# Side-chain substitutions in a minibinder for a DUF1905 protein

The target is a DUF1905 domain-containing protein from Actinomycetes.

Target sequence: MSSQEFEFTAEVWQAPAGTWHFVALPEPVADEIADRHPRSGPGFGAVPVTVTVGGTTWSTSLFPDKARGTYVLPMKKPVLRAEGLEAGDRAGVRLRTGR

Its site combines strands bearing Trp13, Phe22, Phe63 and Pro64 with loops that include Ala15 to Trp20 and the glycine-rich stretch from Arg39 to Ala46. The binder is a helical minibinder of 94 residues.

Starting design: DREIRRIKRLIPDAFDDFMDSVDEILDIKDEKARERANRALQRRMRRKVRVIRRLIRKNARKVSRELIAYFNFVENMMNDVFDLFEEAVRRANQ

Co-folded model of the target and the binder:
């Protein structure tokens, strides 16, 4: 199974009234992922990824954000602390699909 | 307002439970055990969502647009992930 690798920067944002942080994938990156991971039926699927930000690598899933037409990547608190990131910062992201 | 504070607590608590549970389920190797855990998670999340939705409806004049947007984001993500699990089960049974 072929994997796709991507590198981009994106702003870290905090969900309104929530505690979770995310980055949204740029539309070109999301479009390429959607082409290789087609959705069927009325719902959207999570896409398994391996992610690197700075010196931290972890596995998680991309979650669809239908309202924005893209995917969002959850940024766990330990990653934010290790990399000194907070809402409003830009993060350099490397990710690989297919895992 | 006590009920608004409760909604503000329940949404992130449900989302944390969901995210932690998905991570755990994805590590389960035994296919039948993974399916059972997924179904149990679905039942638990549906119950939590029903409670939150009822409270939001009861307090519709007081709940902010941002809090509603957060709940909708959480519910939509849950539904999308559960659809993925159900699709995987259907494929395995073919």
């Amino acid at each position: 199974m072929s994997s796709q690798e991507f590198e981009f920067t994106a702003e870290v944002w905090q969900a309104p009234a929530g505690t979770w942080h995310f980055v949204a994938l740029p539309e070109p990156v999301a479009d390429e992922i959607a082409d290789r991971h087609p959705r069927s039926g009325p719902g959207f699927g999570a896409v398994p990824v391996t992610v690197t930000v700075g010196g931290t690598t972890w596995s998680t899933s991309l979650f669809p954000d239908k309202a924005r037409g893209t995917y969002v990547l959850p940024m766990k608190k330990p990653v934010l602390r290790a990399e000194g990131l907070e809402a409003g910062d830009r993060a350099g992201v490397r990710l690989r699909t297919g895992r | 307002d006590r009920e608004i504070r409760r909604i503000k607590r329940l949404i992130p608590d449900a989302f944390d439970d969901f995210m932690d549970s998905v991570d755990e389920i994805l590590d389960i190797k035994d296919e039948k055990a993974r399916e059972r855990a997924n179904r149990a998670l679905q039942r638990r999340m549906r119950r939590k969502v029903r409670v939150i939705r009822r409270l939001i409806r009861k307090n519709a004049r007081k709940v902010s647009r941002e809090l509603i947007a957060y709940f909708n984001f959480v519910e939509n993500m849950m539904n999308d992930v559960f659809d993925l699990f159900e699709e995987a089960v259907r494929r395995a049974n073919q």

At the start, binder helix 1 meets target Trp20, Phe22, Phe63 and Pro74, while helix 3 runs from the target's Ala15 loop across the strands to Gly45. Nothing here has been measured in the laboratory: all structures and effects on binding are predictions. Each trial modifies the current lead, the best design so far, and is compared with it.

## Trial 1: Tyr70Glu

What happens when glutamate replaces tyrosine at position 70, in binder helix 3?

Result: The variant is a better predicted binder and becomes the current lead. Tyrosine lies along target Ala15 to Gly18, whereas glutamate rests against target Ala17 and Trp20. A slender, flexible side chain may fit this loop more easily than a ring.

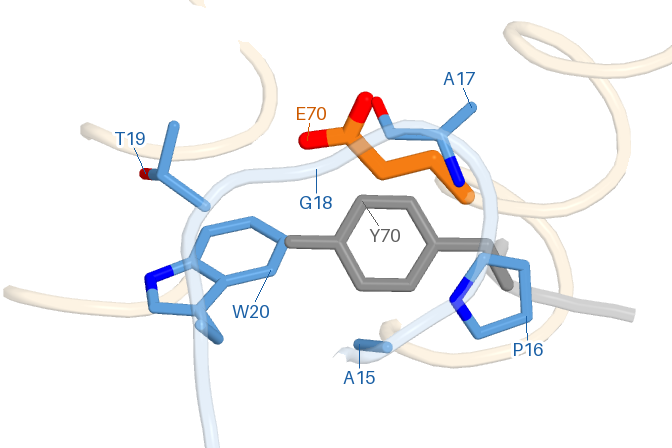
Tyr70Glu beside target Ala15 to Trp20, with the old side chain gray, the new one orange and target residues blue. Here and below, any dashes link polar atoms that lie close in one sampled model; only those that persist from model to model count as bonds in the text.

## Trial 2: Ile11Lys

How does lysine compare with isoleucine at position 11 of helix 1?

Result: The calculation disfavors it, so Ile11 stays. Isoleucine has no steady target contact, and lysine only grazes target Ala17. Elsewhere, binder Asp23 trades its hydrogen bond to target Ser61 for a salt bridge to target Lys76, and binder Phe18 leaves target Phe63. The cost may come from this wider rearrangement.

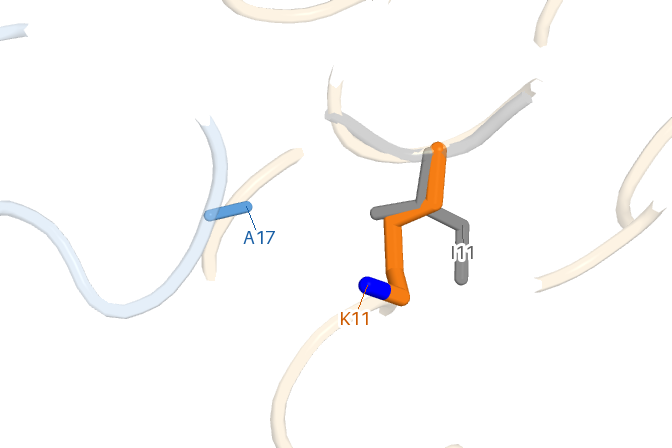
Ile11Lys near target Ala17, with the old binder laid onto the new pose.

## Trial 3: Pro12Lys

What follows from exchanging Pro12, in helix 1, for lysine?

Result: This is a far better predicted binder, and Lys12 is carried forward. Proline touches target Trp20, while the longer lysine reaches both Trp20 and Thr19. Binder Ile25 and Asn38 also gain contact with target Phe44. Added reach may help, as may restoring the backbone amide hydrogen that proline lacks within a helix.

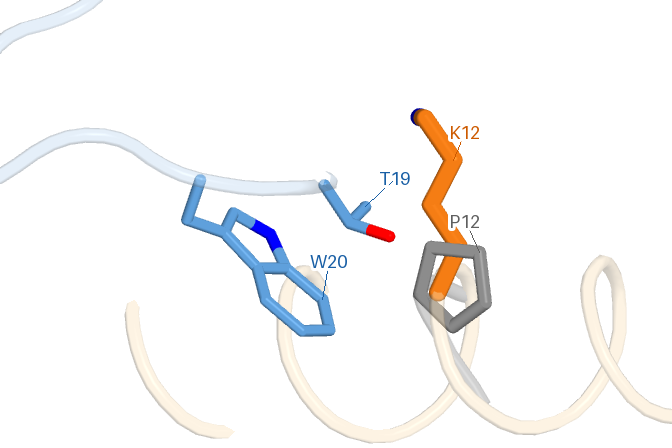
Pro12Lys with target Thr19 and Trp20.

## Trial 4: Asp16His and Met19Tyr

How does helix 1 fare with histidine at 16 and tyrosine at 19?

Result: The pair is strongly disfavored by the calculation and is dropped. Histidine still touches target Trp20 but loses aspartate's hydrogen bond to it. Tyrosine keeps methionine's contact with target Phe63, reaches target Pro74 and Lys76, and hydrogen-bonds to target Thr60. Binder Asp23, however, loses its bond to target Ser61. Bulkier residues may unsettle the helix, though neither substitution can be blamed alone.

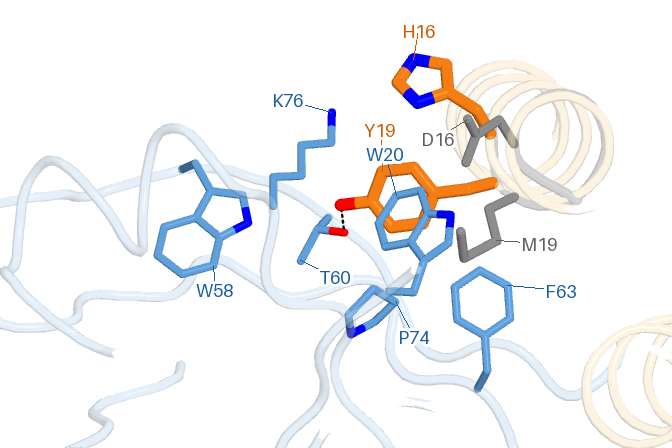
Asp16His and Met19Tyr among target Trp20, Thr60, Phe63, Pro74 and Lys76.

## Trial 5: Arg34Phe and Glu70Phe

What if phenylalanine replaces both Arg34 in helix 2 and Glu70 in helix 3?

Result: A far poorer predicted binder emerges, and the current lead stands. In that lead, Glu70 now hydrogen-bonds to the target backbone from Ala17 to Thr19, and Arg34 to the backbone of target Pro42. The rings touch the same loops but cannot form these bonds. A poor fit for a ring at 70 would agree with trial 1, but the two effects are not separated.

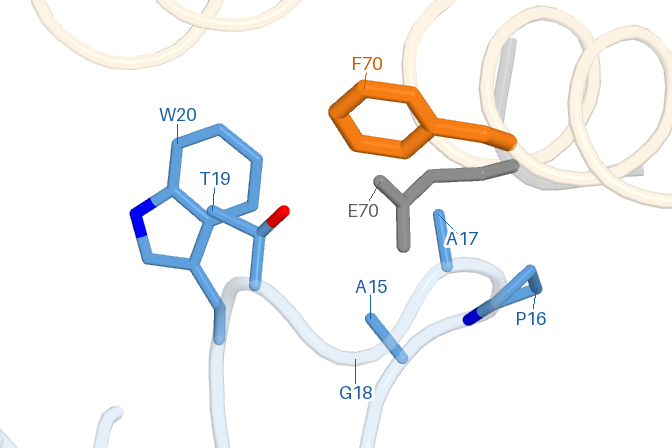
Glu70Phe against target Ala15 to Trp20.

## Trial 6: Ala69Gln

Does it matter if Ala69, in helix 3, grows into glutamine?

Result: Predicted binding is about the same, and Ala69 remains. Both residues touch target Pro16, and the added amide finds no new partner on the target.

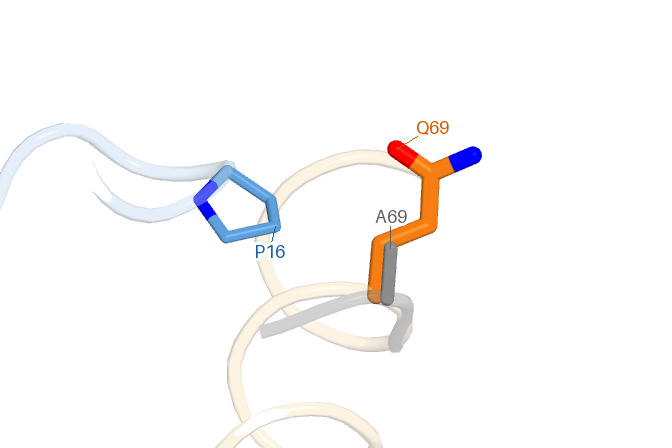
Ala69Gln next to target Pro16.

## Trial 7: Phe73Val

What is the effect of valine in place of Phe73, in helix 3?

Result: Valine is disfavored by the calculation and is not kept. Phenylalanine spans target Trp13, Ala15, Pro16 and Phe22, of which valine reaches only Pro16. The short, branched side chain probably leaves this nonpolar patch underfilled.

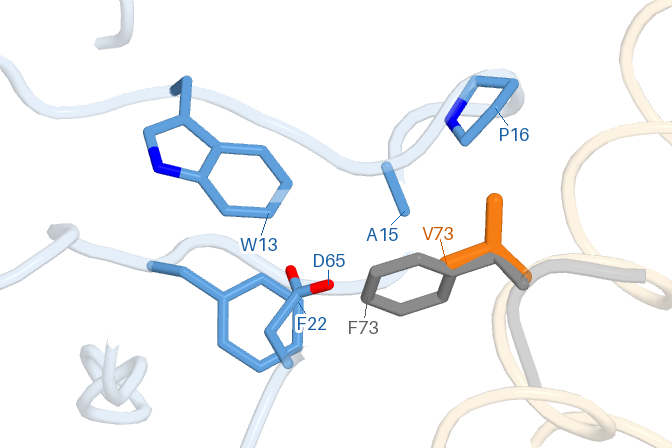
Phe73Val with target Trp13, Ala15, Pro16 and Phe22.

## Trial 8: Asp80Glu

How does lengthening the acid at position 80 of helix 3 affect the design?

Result: The calculation has no clear preference, so Asp80 stays. Glutamate keeps the hydrogen bond to the backbone of target Lys66, touches target Pro64 and avoids the like charge of target Asp65. Losses elsewhere, including binder Asn38's contact with target Phe44, may offset that relief.

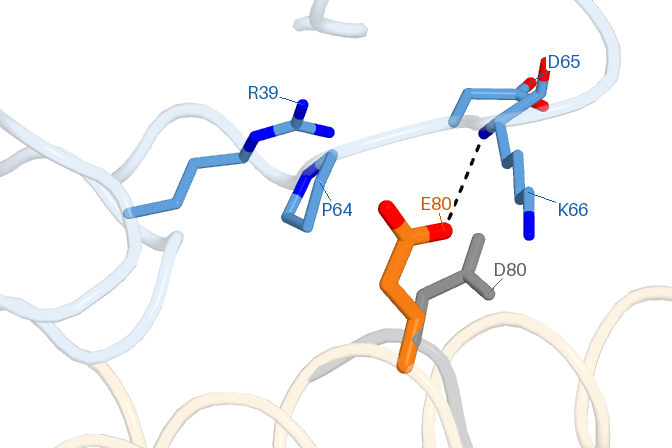
Asp80Glu near target Pro64, Asp65 and Lys66.

## Trial 9: Val81Ile

What does one more carbon do at Val81, in helix 3?

Result: Isoleucine leaves predicted binding essentially level and is not adopted. Both residues touch target Pro64, but isoleucine exchanges target Phe44 for Ala46 and Phe63. The packing seems to be redistributed without net benefit.

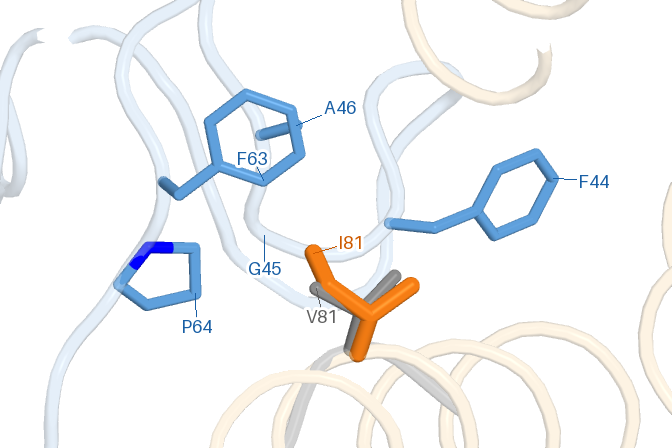
Val81Ile among target Phe44, Ala46, Phe63 and Pro64.

## Trial 10: Ala88Leu

How does leucine serve in place of Ala88, late in helix 3?

Result: The designs are comparable predicted binders, and Ala88 is retained. Alanine sits against target Ser40 and Gly41, while leucine only brushes target Gly41 and Gly43 to Gly45. The loop apparently offers no pocket here for the extra bulk.

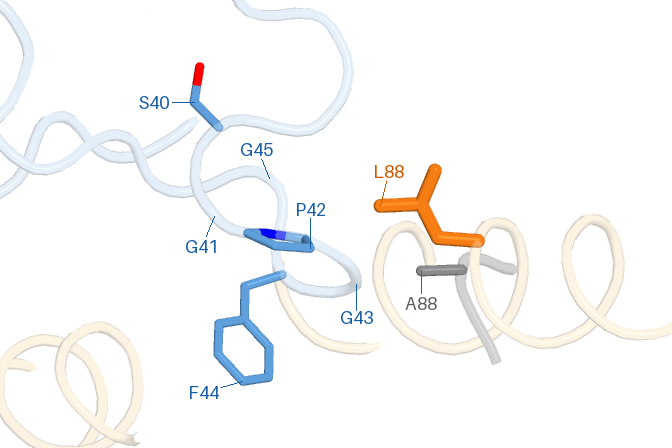
Ala88Leu along target Ser40 to Gly45.

## Trial 11: Asn38Met and Leu84Tyr

What comes of pairing methionine at 38, in helix 2, with tyrosine at 84, in helix 3?

Result: The pair is favored by the calculation, and both join the current lead. Methionine touches target Phe44 as asparagine does, but with a nonpolar side chain suited to an aromatic ring. Tyrosine keeps leucine's contacts with target Arg39, Phe44, Gly45 and Pro64 and adds target Lys66, which also gains a salt bridge with binder Asp83. Either substitution, or both, could supply the gain.

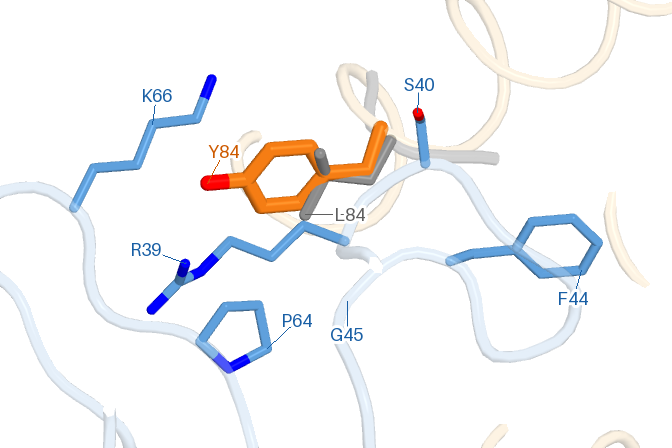
Leu84Tyr with target Arg39, Phe44, Gly45, Pro64 and Lys66.

## Trial 12: Met38Phe and Tyr84Leu

What if binder position 38 becomes phenylalanine while 84 returns to leucine?

Result: This is a poorer predicted binder, so Met38 and Tyr84 stay. Phenylalanine still meets target Phe44, though binder Arg34 no longer does, and leucine gives up target Gly45 and Lys66. This is consistent with tyrosine's broader coverage being useful, but the change at 38 prevents a clean test.

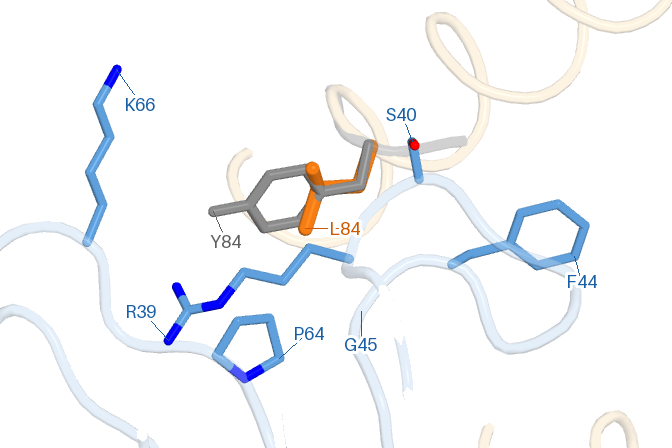
Tyr84Leu beside target Arg39, Phe44, Gly45, Pro64 and Lys66.

## Trial 13: Asp27Leu and Glu70Lys

How does the design respond to leucine at 27, in helix 1, together with lysine at 70?

Result: The calculation disfavors the combination, and neither is kept. Leucine touches target Arg99 but cannot keep aspartate's salt bridge to it. Lysine retains contact with target Ala17 and Trp20 and a hydrogen bond to target Thr19, yet loses glutamate's bonds to the loop backbone. The missing salt bridge or the reversed charge could each contribute.

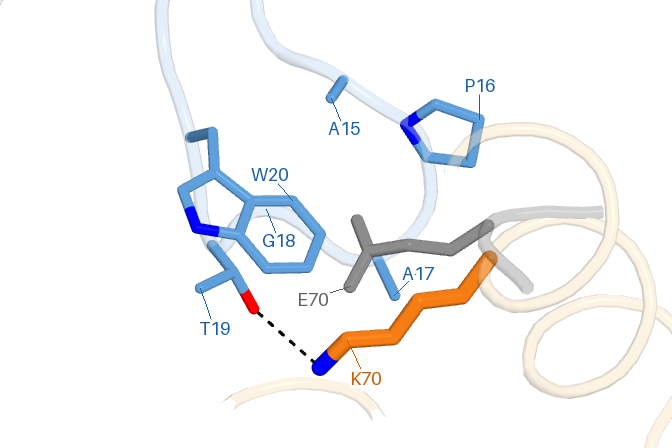
Glu70Lys at target Ala15 to Trp20.

## Trial 14: Leu26Val

What happens when Leu26, in helix 1, is shortened to valine?

Result: Predicted binding hardly moves, and Leu26 remains. Leucine touches target Gly43, Ala46 and Val47, whereas valine touches target Gly43 and Pro48. This surface seems to accept either aliphatic shape.

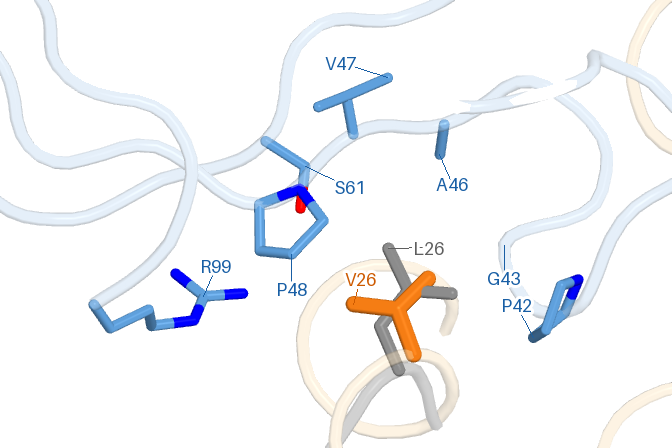
Leu26Val near target Gly43, Ala46, Val47 and Pro48.

## Trial 15: Glu70Met

How does uncharged methionine compare with glutamate at binder position 70?

Result: The calculation rates them about equally, so Glu70 stays. Methionine touches target Ala17 and Trp20 without any of glutamate's hydrogen bonds, and binder Met19 gains target Phe22. Those bonds therefore appear replaceable. A flexible, unbranched shape may matter more, although lysine shares that shape and its variant fares worse, perhaps through its charge or the accompanying Asp27Leu.

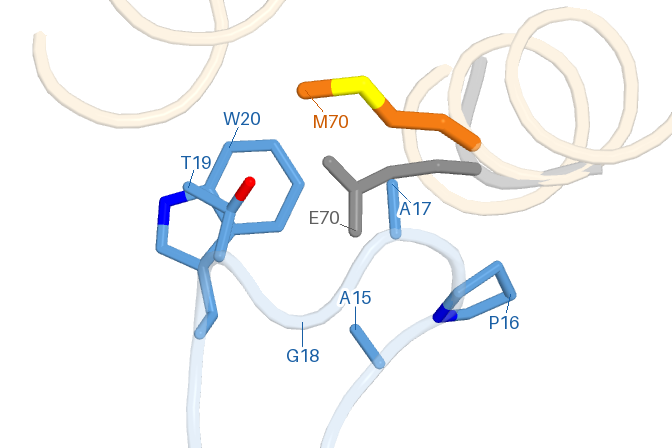
Glu70Met alongside target Ala15 to Trp20.

## Trial 16: Phe73Met

What does methionine do in place of the binder's Phe73?

Result: It gives a similar predicted binder, and Phe73 is retained. Unlike valine, methionine preserves the contacts with target Trp13, Ala15, Pro16 and Phe22. This suggests that the position needs nonpolar reach more than an aromatic ring.

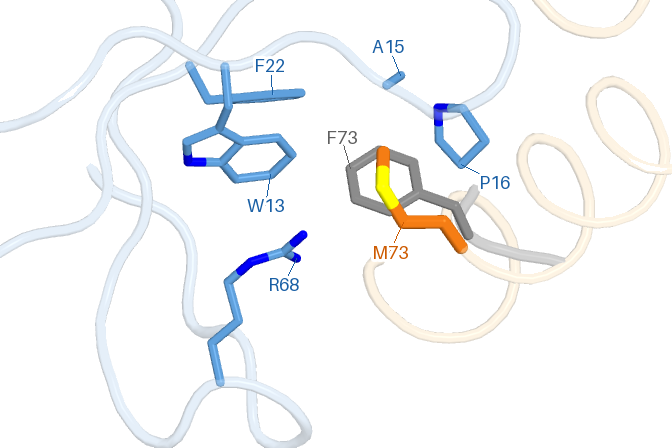
Phe73Met among target Trp13, Ala15, Pro16 and Phe22.

## Trial 17: Met77Trp

What follows when Met77, in the middle of helix 3, becomes tryptophan?

Result: The variant is a far poorer predicted binder and is set aside. Methionine touches target Asp65 and Val72, and tryptophan touches target Phe22, Phe63 and Val72. Meanwhile, binder Asp16 loses its hydrogen bond to target Trp20, and binder Phe18 and Asp23 lose target Phe63 and Thr60, respectively. The large ring may win its contacts by displacing helix 1.

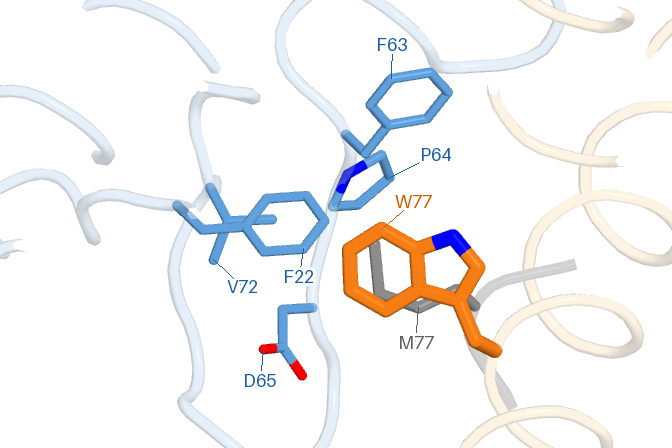
Met77Trp with target Phe22, Phe63, Asp65 and Val72.

## Trial 18: Phe15Gly

What is the effect of removing the side chain of Phe15, in helix 1?

Result: Predicted binding is roughly unchanged, and Phe15 stays. The ring lies against target Trp20 and Phe22, while glycine scarcely reaches Trp20. Binder Ile11 gains contact with target Trp20, and binder Met19 with both rings, so these neighbours may compensate.

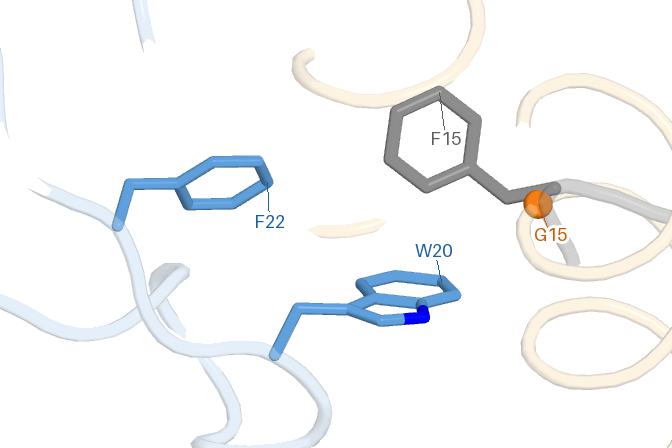
Phe15Gly beside target Trp20 and Phe22.

## Trial 19: Lys12Asn

How does asparagine compare with lysine at position 12 of helix 1?

Result: Asparagine is disfavored by the calculation, so Lys12 remains. Like proline, it touches target Trp20 but misses Thr19. Binder Glu70 also loses its hydrogen bond to the backbone of target Ala17. Together, the variants suggest a preference for a long side chain that sits well in a helix.

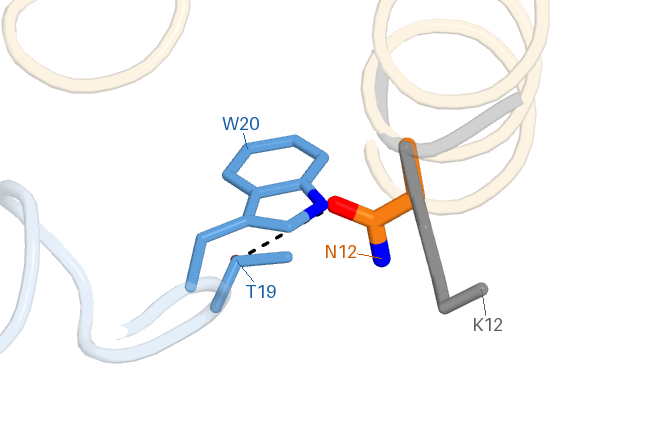
Lys12Asn next to target Thr19 and Trp20.

## The design with Pro12Lys, Asn38Met, Tyr70Glu and Leu84Tyr

The best design overall is the one from trial 11. It is a far better predicted binder than the start, and its interface is modelled with confidence.

Final sequence: DREIRRIKRLIKDAFDDFMDSVDEILDIKDEKARERAMRALQRRMRRKVRVIRRLIRKNARKVSRELIAEFNFVENMMNDVFDYFEEAVRRANQ

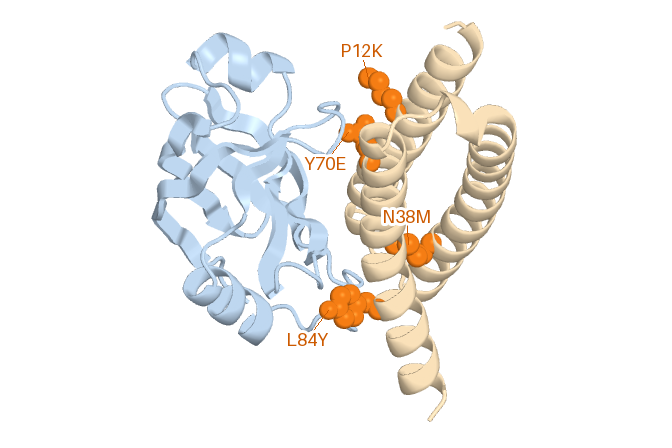
The whole final complex, with the target pale blue, the binder pale orange and the side chains that differ from the start as orange spheres.

## What this target wants from a binder

Around the target's Ala15 to Trp20 loop, the predictions favor long, flexible side chains: lysine at binder position 12, and glutamate or methionine at 70. Binder position 73 does best with a nonpolar residue long enough to reach target Trp13 and Phe22, either phenylalanine or methionine. Around target Phe44, binder Met38 and Tyr84 are favored as a pair.

In the final model, binder Phe18, Met19 and Val22 cover target Phe63. Polar links run from binder Asp16 to target Trp20, from binder Asp23 and Asp27 to target Arg99, and from binder Arg34 to the backbone of target Pro42. The predictions support keeping Asp16, Asp27 and Arg34, though each is replaced only alongside another substitution. The changes tried at binder positions 15, 26, 69, 80, 81 and 88 make little predicted difference.

The predictions advise against lysine at binder position 11, proline or asparagine at 12, valine at 73, tryptophan at 77 and probably aromatic rings at 70. They also suggest judging a larger side chain by the whole interface, since its new contacts can come at the expense of those that hold helix 1 against the target.